# Nanobody substitutions against L-fucose mutarotase

The target is bacterial L-fucose mutarotase: MPRLYYALDLRDDPAAIAEYEDWHRPGVVWPEVVASIRAAGIEDMEIFRTGNRLVMMVQVPDGYDAGSRRAADADNPRVQAWEGLMDRYQQRLPWARPGEKWVPMRGIFSLKEALAGSGTTPRSGGADG

The starting nanobody, numbered sequentially rather than by an antibody scheme, is: QVQLVESGGGSVQPGESLRLSCQASGRNFDILYFAWYRQAPGKQRELVARIYDGGPTSYGDSAWGRFTISRDNTRNTVYLQMTSLNVEDTAVYYCNGLALEEDEDPGFERYWGRGTQVTVSS

A model of the two together, with the target as the first chain:
């Protein structure tokens, strides 16, 4: 199950950051938002903070289409209201494309890929390279 | 469009209790949460307690275990029950609300009351 990672900033205001976190507590986050995430087929989602920087992990099934989720959310008035509320706390990254809040992160290292490339195969045509 | 009016402030001795009230009025609004903030002389405004629509609450560090926020939706009133007061609780207490205005251009508006003074003197 692939994991996707996204970045976003919060406005660098400690009171606003605390309020943002509070909105995401169980029972406080809107049920319609949670339902929309489940309806998109998302298997898990976590958000982490350091300073005013957020990282979101999204676990998705193979063949997941983020564009389909975006389209469905655009037609959901409650999700749109939630996104408007969140805008009060959030600060776009300088390299975000127009209309982009959560910016996809590019993976640059995978231990599993590194170990697979080192070859548990004793002999290999990979001796040259 | 929403007006918040605090009441119940006053002077008490350490160890005593006090209940603050905040009445919300206006038209065409849904309150997403009510909160109490306070500001002591020479200090920044800080969260005391918040209560969300549906009941969940959140408390600032200084209020934990001593204060209780509650609301009466039929009267659009929020309360702060303060117990075991000490001199460090002396401050102006402000009612705060975040509202969603449903019948007009939808928007989120933050509202503040004028504050009520609480004084705890030893």
């Amino acid at each position: 199950m692939p994991r996707l990672y996204y970045a976003l900033d919060l406005r660098d205001d400690p009171a606003a950051i605390a309020e943002y976190e509070d909105w995401h507590r169980p029972g406080v986050v809107w049920p319609e938002v949670v339902a929309s995430i489940r309806a998109a087929g998302i298997e898990d989602m976590e958000i982490f903070r350091t300073g005013n920087r957020l990282v979101m992990m999204v676990q998705v099934p193979d063949g997941y289409d983020a564009g389909s989720r975006r389209a469905a959310d655009a037609d959901n008035p409650r999700v749109q209201a939630w996104e408007g509320l969140m805008d009060r706390y959030q600060q776009r990254l300088p390299w975000a494309r127009p209309g982009e809040k959560w910016v996809p992160m590019r993976g640059i290292f995978s231990l599993k890929e590194a170990l697979a490339g080192s070859g548990t195969t004793p002999r290999s045509g990979g001796a040259d390279g | 469009q929403v007006q918040l009016v605090e009441s119940g402030g006053g002077s008490v001795q350490p160890g005593e209790s006090l209940r603050l009230s905040c009445q919300a009025s206006g038209r065409n609004f849904d309150i997403l949460y009510f909160a109490w903030y306070r500001q002591a002389p020479g200090k920044q405004r800080e969260l005391v307690a918040r209560i969300y629509d549906g009941g969940p609450t959140s408390y600032g560090d200084s209020a934990w275990g001593r204060f209780t926020i509650s609301r009466d939706n039929t009267r659009n009133t929020v309360y702060l029950q303060m117990t075991s007061l000490n001199v460090e609780d002396t401050a102006v207490y402000y009612c705060n609300g975040l509202a969603l205005e449903e019948d007009e251009d939808p928007g989120f508006e933050r509202y503040w009351g004028r504050g009520t003074q609480v004084t705890v003197s030893s």

All structures and outcomes here come from computation, not from laboratory measurement.

## 1. L32P

The starting design is the first reference for comparison. L32P replaces its CDR1 residue Leu32, which rests against the target's Trp23 and Trp30. Owing to this substitution, the predicted complex weakens greatly.

Pro32 reaches only Trp23, and binder Arg50 loses its salt bridge to target Glu19. Proline is probably too short to span the tryptophans and may distort the loop. Leu32 stays.

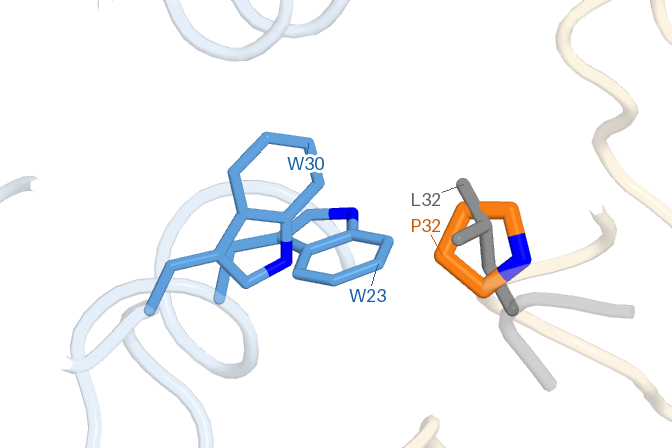
L32P beside target Trp23 and Trp30, with the old side chain gray, the new one orange and target residues blue. Dashes in these pictures mark polar contacts in a single prediction; the text follows the consensus of the predictions, so the two can differ.

## 2. Y52D

Y52D changes Tyr52 in CDR2, which hydrogen-bonds to target Asp22 and lies against Asp22, Trp23 and Val28. The predicted outcome is a large loss of binding.

The variant cannot be placed reliably, so its contacts are unknown. Removing an aromatic ring and putting a negative charge near Asp22 could both hurt. The reference is unchanged.

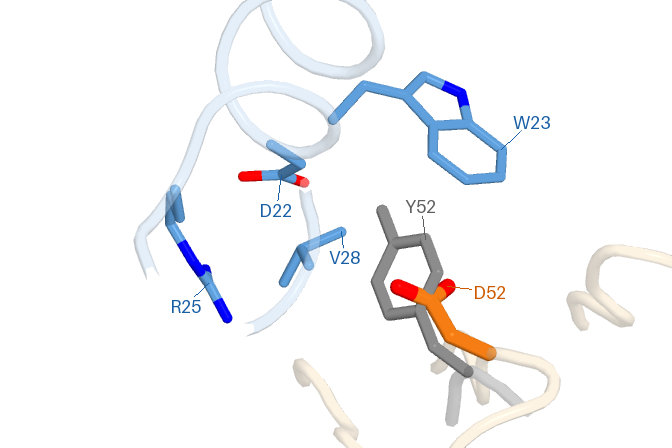
Y52D with target Asp22, Trp23, Arg25 and Val28.

## 3. Y52F, S58R and F108I

This variant combines Y52F and S58R in CDR2 with F108I in CDR3. Tyr52 and Ser58 both hydrogen-bond to target Asp22, while Phe108 touches target Gly84, Leu85 and Arg88. From what the model says, the combination likely enhances binding.

Phe52 preserves the ring's packing without the hydroxyl. Arg58 takes over the salt bridge to Asp22 from binder Arg50. Ile108 gives up Gly84 but still touches Leu85 and Arg88, keeping the backbone hydrogen bond to the latter. Like charges also approach: binder Arg58 near target Arg25, and binder Arg110 near target Arg88. The new charge pairing may help, but no substitution can be credited alone. This variant becomes the reference.

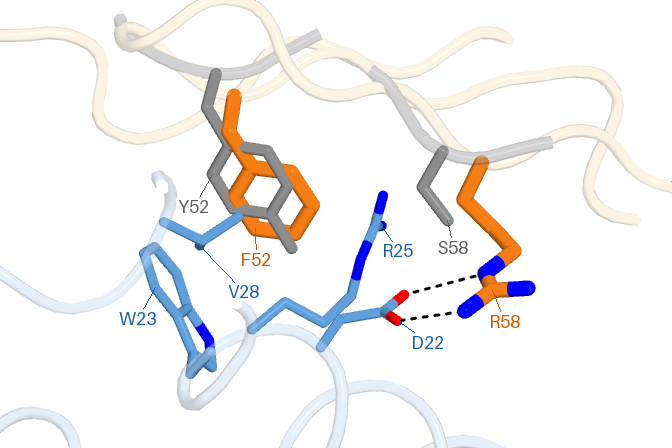
Y52F and S58R with target Asp22, Trp23, Arg25 and Val28.

## 4. Y33R

Y33R replaces Tyr33 in CDR1, which hydrogen-bonds to target Glu19 and sits against Glu19 and Trp23. The variant is predicted to bind less tightly than the reference.

Arg33 forms a salt bridge with Glu19 and still touches Trp23. Binder Arg50 and Arg58 gain contacts with target Asp22, while binder Leu98 leaves Trp23. The added charge pairing may not repay poorer packing around that tryptophan. Tyr33 stays.

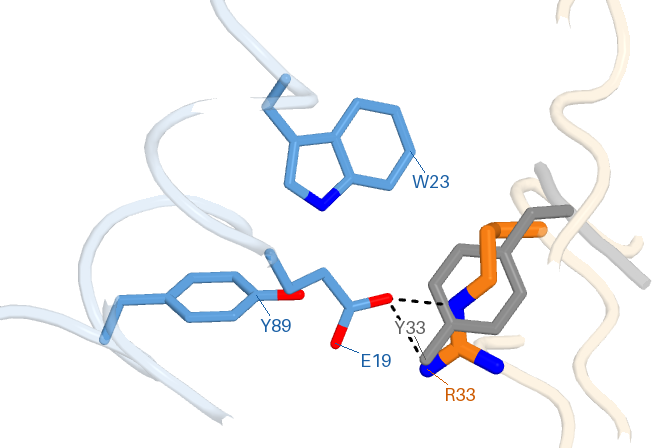
Y33R with target Glu19, Trp23 and Tyr89.

## 5. G54T

G54T adds a side chain to Gly54 in CDR2, which only grazes target Gly27. Calculations indicate that the substitution favors complex formation.

Thr54 hydrogen-bonds to the backbone of target Gly27 and Val28. Its neighbor Asp53 gains a salt bridge with target Arg78, although binder Leu98 loses touch with target Trp23. Threonine probably anchors CDR2 to this target loop, and may also limit the flexibility that glycine allows. G54T joins the reference.

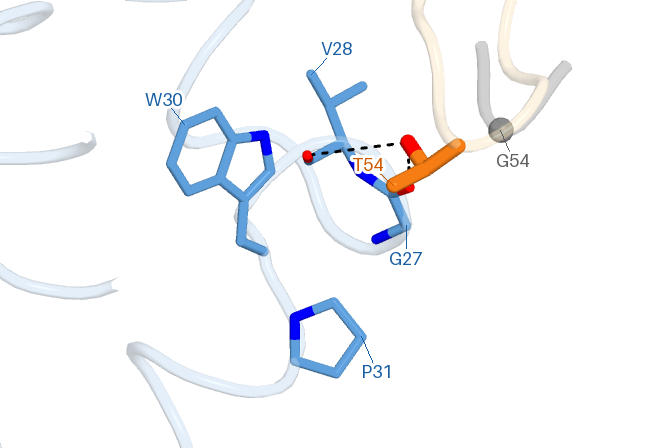
G54T with target Gly27, Val28, Trp30 and Pro31.

## 6. Y33R

Y33R is now made in the reference carrying Thr54, where Tyr33 still touches target Glu19 and Trp23. With this substitution, the predicted complex holds about as well as before.

Arg33 makes the same contacts as in variant 4, and binder Arg50 and Arg58 again gain contacts with target Asp22. This reference already lacks binder Leu98's contact with Trp23, so there may be less to lose. A substitution's effect can depend on its background. Y33R is not adopted.

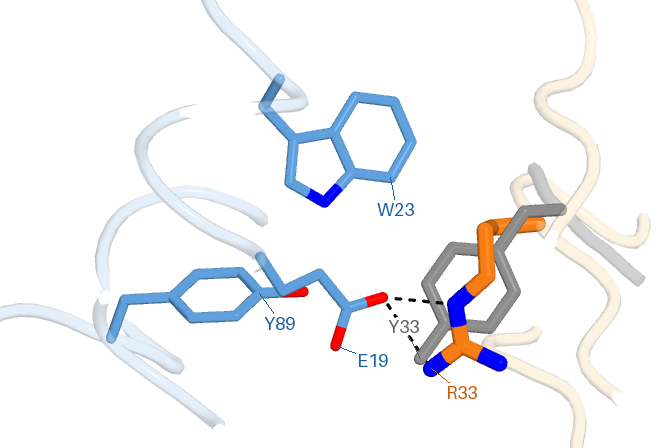
Y33R in the Thr54 background, with target Glu19, Trp23 and Tyr89.

## 7. L32M

L32M changes Leu32 in CDR1, now nestled against target Trp23, Trp30 and Leu85. The computed outcome is a loss of binding.

Met32 keeps the tryptophans but misses Leu85. Together with the proline result, this suggests that the patch favors leucine's branched shape, and that hydrophobicity alone is not enough. Leu32 is retained.

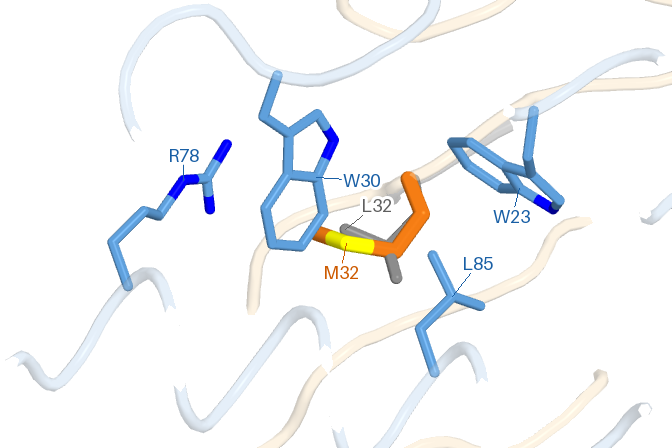
L32M with target Trp23, Trp30, Arg78 and Leu85.

## 8. P56A

P56A replaces Pro56 in CDR2, which lies against target Gly27 and Val28. According to the model, it likely has little effect on binding.

Ala56 retains Val28, while binder Thr54 trades its hydrogen bond to that residue for packing. Neither the proline ring nor that particular bond seems essential. The reference keeps Pro56.

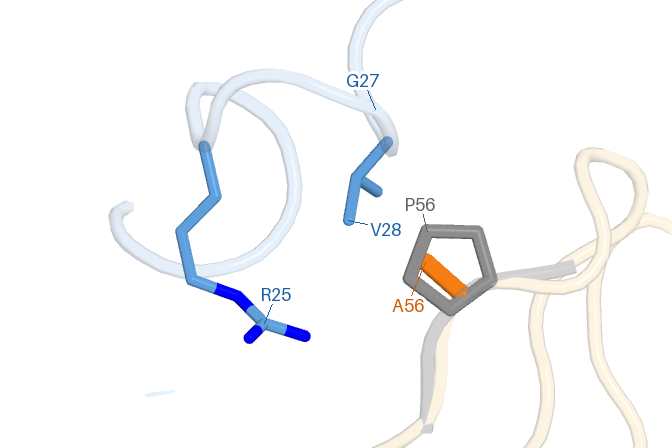
P56A with target Arg25, Gly27 and Val28.

## 9. Y33R, T54R and D103G

Y33R, T54R and D103G alter CDR1, CDR2 and CDR3 together. Tyr33 touches target Glu19 and Trp23, Thr54 bonds to the backbone of target Gly27 and Val28, and Asp103 has no lasting partner on the target. The modelled variant binds less tightly than the reference.

Arg33 again pairs with Glu19. Arg54 keeps the Gly27 bond and reaches target Pro31 but releases Val28, and binder Asp53 loses its bridge to target Arg78. Gly103 stays unengaged. Disturbed CDR2 anchoring may contribute, but the effects cannot be separated here. None of the substitutions is kept.

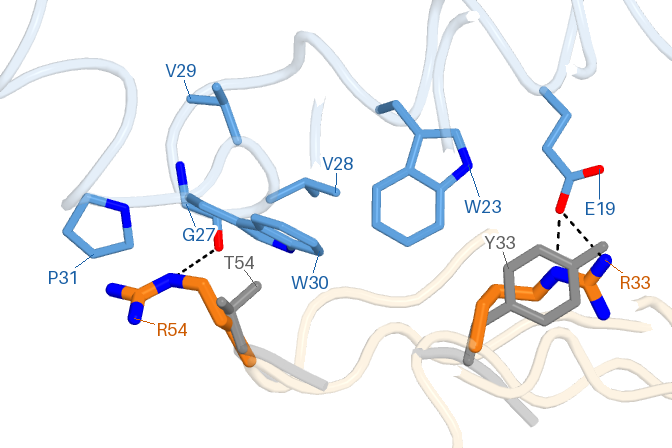
T54R and Y33R with target Glu19, Trp23, Gly27, Val28 and Pro31.

## 10. D53H

D53H replaces Asp53 in CDR2, which hydrogen-bonds to target Trp30 and forms a salt bridge with target Arg78. Calculations indicate that this disfavors complex formation.

His53 merely brushes Trp30, and binder Thr54 loses its bond to target Val28. Histidine, bulkier and mostly neutral, probably cannot replace a carboxylate that serves both an indole and an arginine. Asp53 stays.

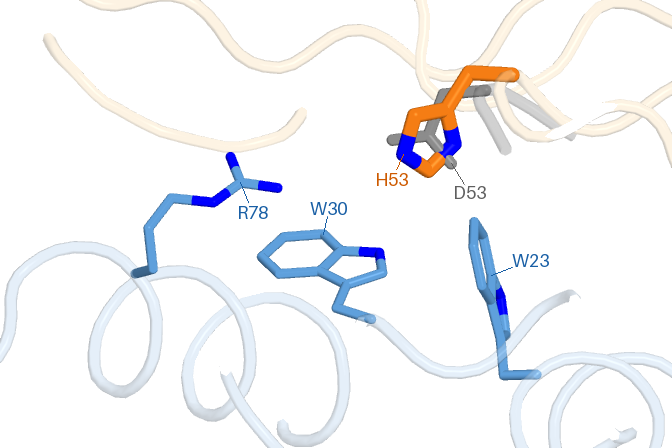
D53H with target Trp23, Trp30 and Arg78.

## 11. D103G

D103G alone removes the side chain of Asp103 in CDR3, which has no consistent contact with the target. After this substitution, the predicted complex is about as stable as before.

Gly103 does not engage the target either. This suggests that the loss in variant 9 comes from one or both arginines. The reference stands.

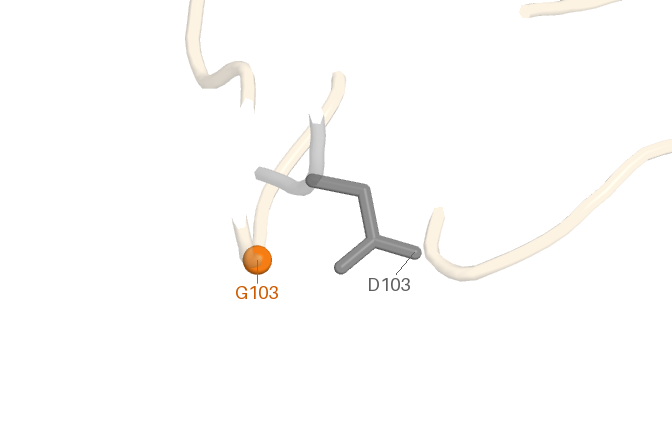
D103G, with no target residue close enough to draw.

## 12. D105P

D105P changes Asp105, another CDR3 residue without a regular target partner. The predicted outcome is no real change in binding.

Pro105 also stays free of the target, and this stretch of loop apparently tolerates a stiffer backbone. The substitution is not carried forward.

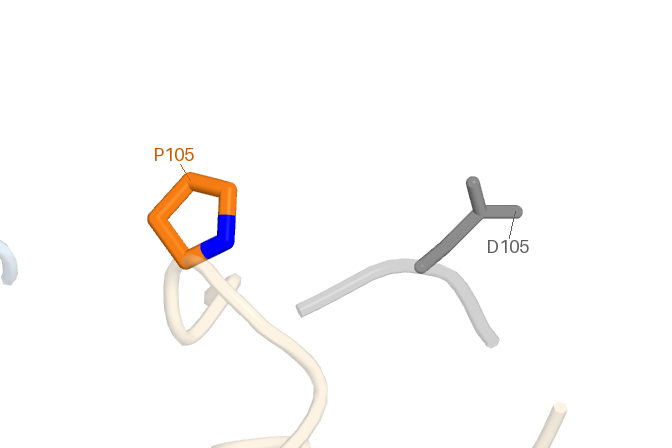
D105P, with the old binder laid onto the new pose and no target residue near enough to draw.

## 13. R58N

R58N replaces Arg58 in CDR2, which pairs with target Asp22 while lying near the positive target Arg25. From what the model says, it likely diminishes binding.

Asn58 hydrogen-bonds to Asp22, as the original serine does. The salt bridge therefore seems worth more than relief from the nearby like charge, consistent with S58R contributing in variant 3. Arg58 remains.

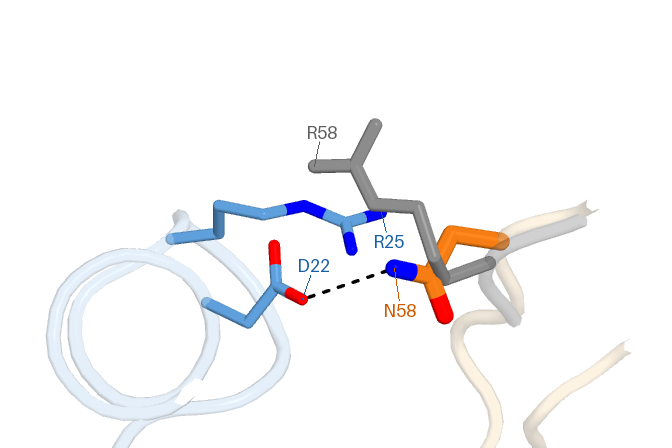
R58N with target Asp22 and Arg25.

## 14. T54R, E102L and R110E

T54R in CDR2 comes with E102L and R110E in CDR3. Thr54 bonds to target Gly27 and Val28, Glu102 has no stable target contact, and Arg110 pairs with target Glu19 close to target Arg88. The variant is expected to bind about as tightly as the reference.

Arg54 engages Gly27 and target Pro31, Leu102 stays unengaged, and Glu110 only skims Arg88. Binder Asp53 loses target Arg78, and binder Ile108 loses Arg88. The contacts do not explain why these losses cost so little, although removing repulsion near Arg88 might compensate. The reference is unchanged.

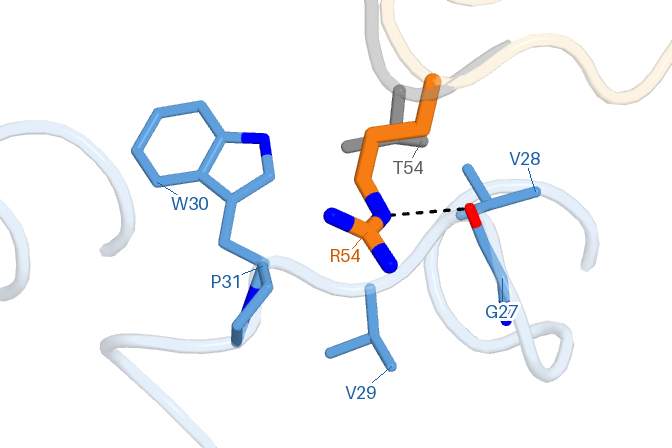
T54R with target Gly27, Val28, Trp30 and Pro31.

## 15. P106L

P106L replaces Pro106 in CDR3, which makes no persistent contact with the target. Calculations indicate that it is roughly neutral toward complex formation.

Leu106 reaches Ala81 on a target helix, but this patch probably buries too little surface to matter. Pro106 stays.

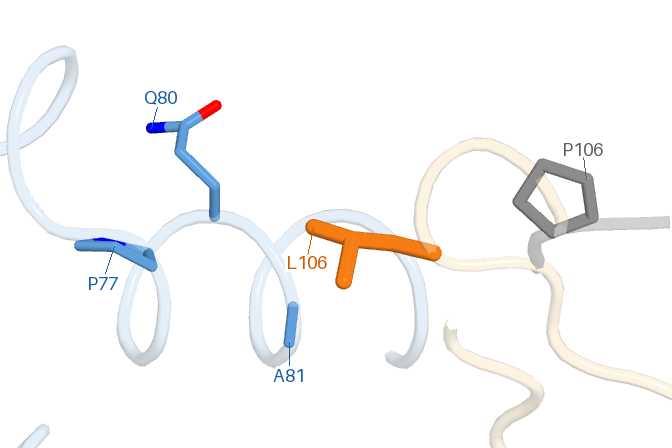
P106L with target Pro77, Gln80 and Ala81, the old binder laid onto the new pose.

## 16. F52R

F52R replaces the CDR2 ring of Phe52, which rests on target Asp22, Trp23 and Val28. Owing to this substitution, the modelled complex weakens sharply.

No dependable arrangement emerges. Since aspartate and arginine both fare badly here, the site probably needs an uncharged aromatic ring, despite the nearby Asp22. Phe52 is retained.

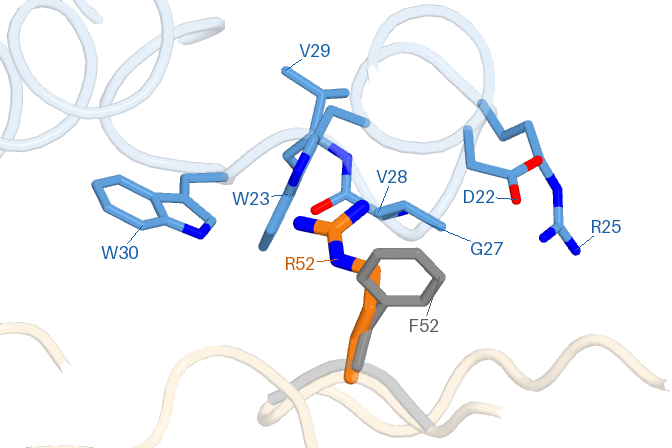
F52R laid onto the earlier design's pose, with target Asp22, Trp23, Val28 and Trp30.

## 17. R50T, L100M and E109V

R50T in CDR2 is combined with L100M and E109V in CDR3. Arg50 lies against target Glu19 and forms a salt bridge with it. Leu100 grazes target Arg78 and Ala81, and Glu109 grazes target Arg88. The computed outcome is a loss of binding.

Thr50 loses Glu19 and scarcely reaches target Asp22, while Met100 and Val109 remain marginal. Binder Asp53 loses its bridge to Arg78, and binder Thr54 its bond to target Val28. Losing Arg50's charge pairing is a plausible cause, but no variant isolates it. All three substitutions are dropped.

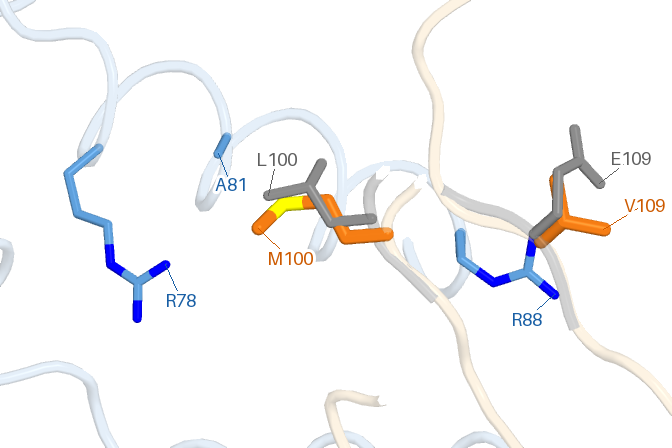
L100M and E109V with target Arg78, Ala81 and Arg88.

## What this target wants from a binder

The best design is variant 5, which carries Y52F, G54T, S58R and F108I. Its interface is modelled with confidence, and it is predicted to bind far better than the start.

Its sequence is: QVQLVESGGGSVQPGESLRLSCQASGRNFDILYFAWYRQAPGKQRELVARIFDTGPTRYGDSAWGRFTISRDNTRNTVYLQMTSLNVEDTAVYYCNGLALEEDEDPGIERYWGRGTQVTVSS

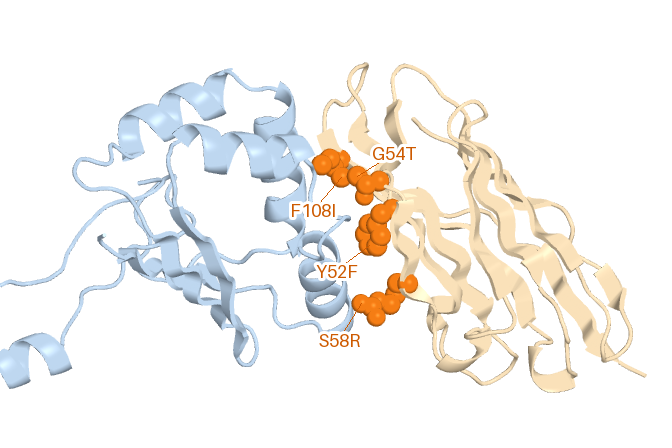
The final complex, with the target pale blue, the binder pale orange and side chains that differ from the start as orange spheres.

The predictions favor a hydrophobic center around target Trp23, built from a branched leucine at binder position 32 and an aromatic ring at 52. Tyrosine is the safer choice at 33, where arginine at best matches it.

Around that center, they favor complementary charges: binder Arg50 facing target Glu19, Arg58 facing target Asp22, and Asp53 meeting target Trp30 and Arg78. A small hydrogen-bonding threonine at binder position 54 suits the backbone of the target's Gly27–Val28 loop. Binder Ile108 covers target Leu85 and Arg88, and binder Arg110 also pairs with Glu19, though neither position is tested alone.

The predictions argue against charge at binder position 52, proline or methionine at 32, histidine at 53 and asparagine at 58. The substitutions tried at 56, 103, 105 and 106 matter little. Added salt bridges are no guarantee of tighter predicted binding, particularly when they come at the expense of packing around the target's tryptophans.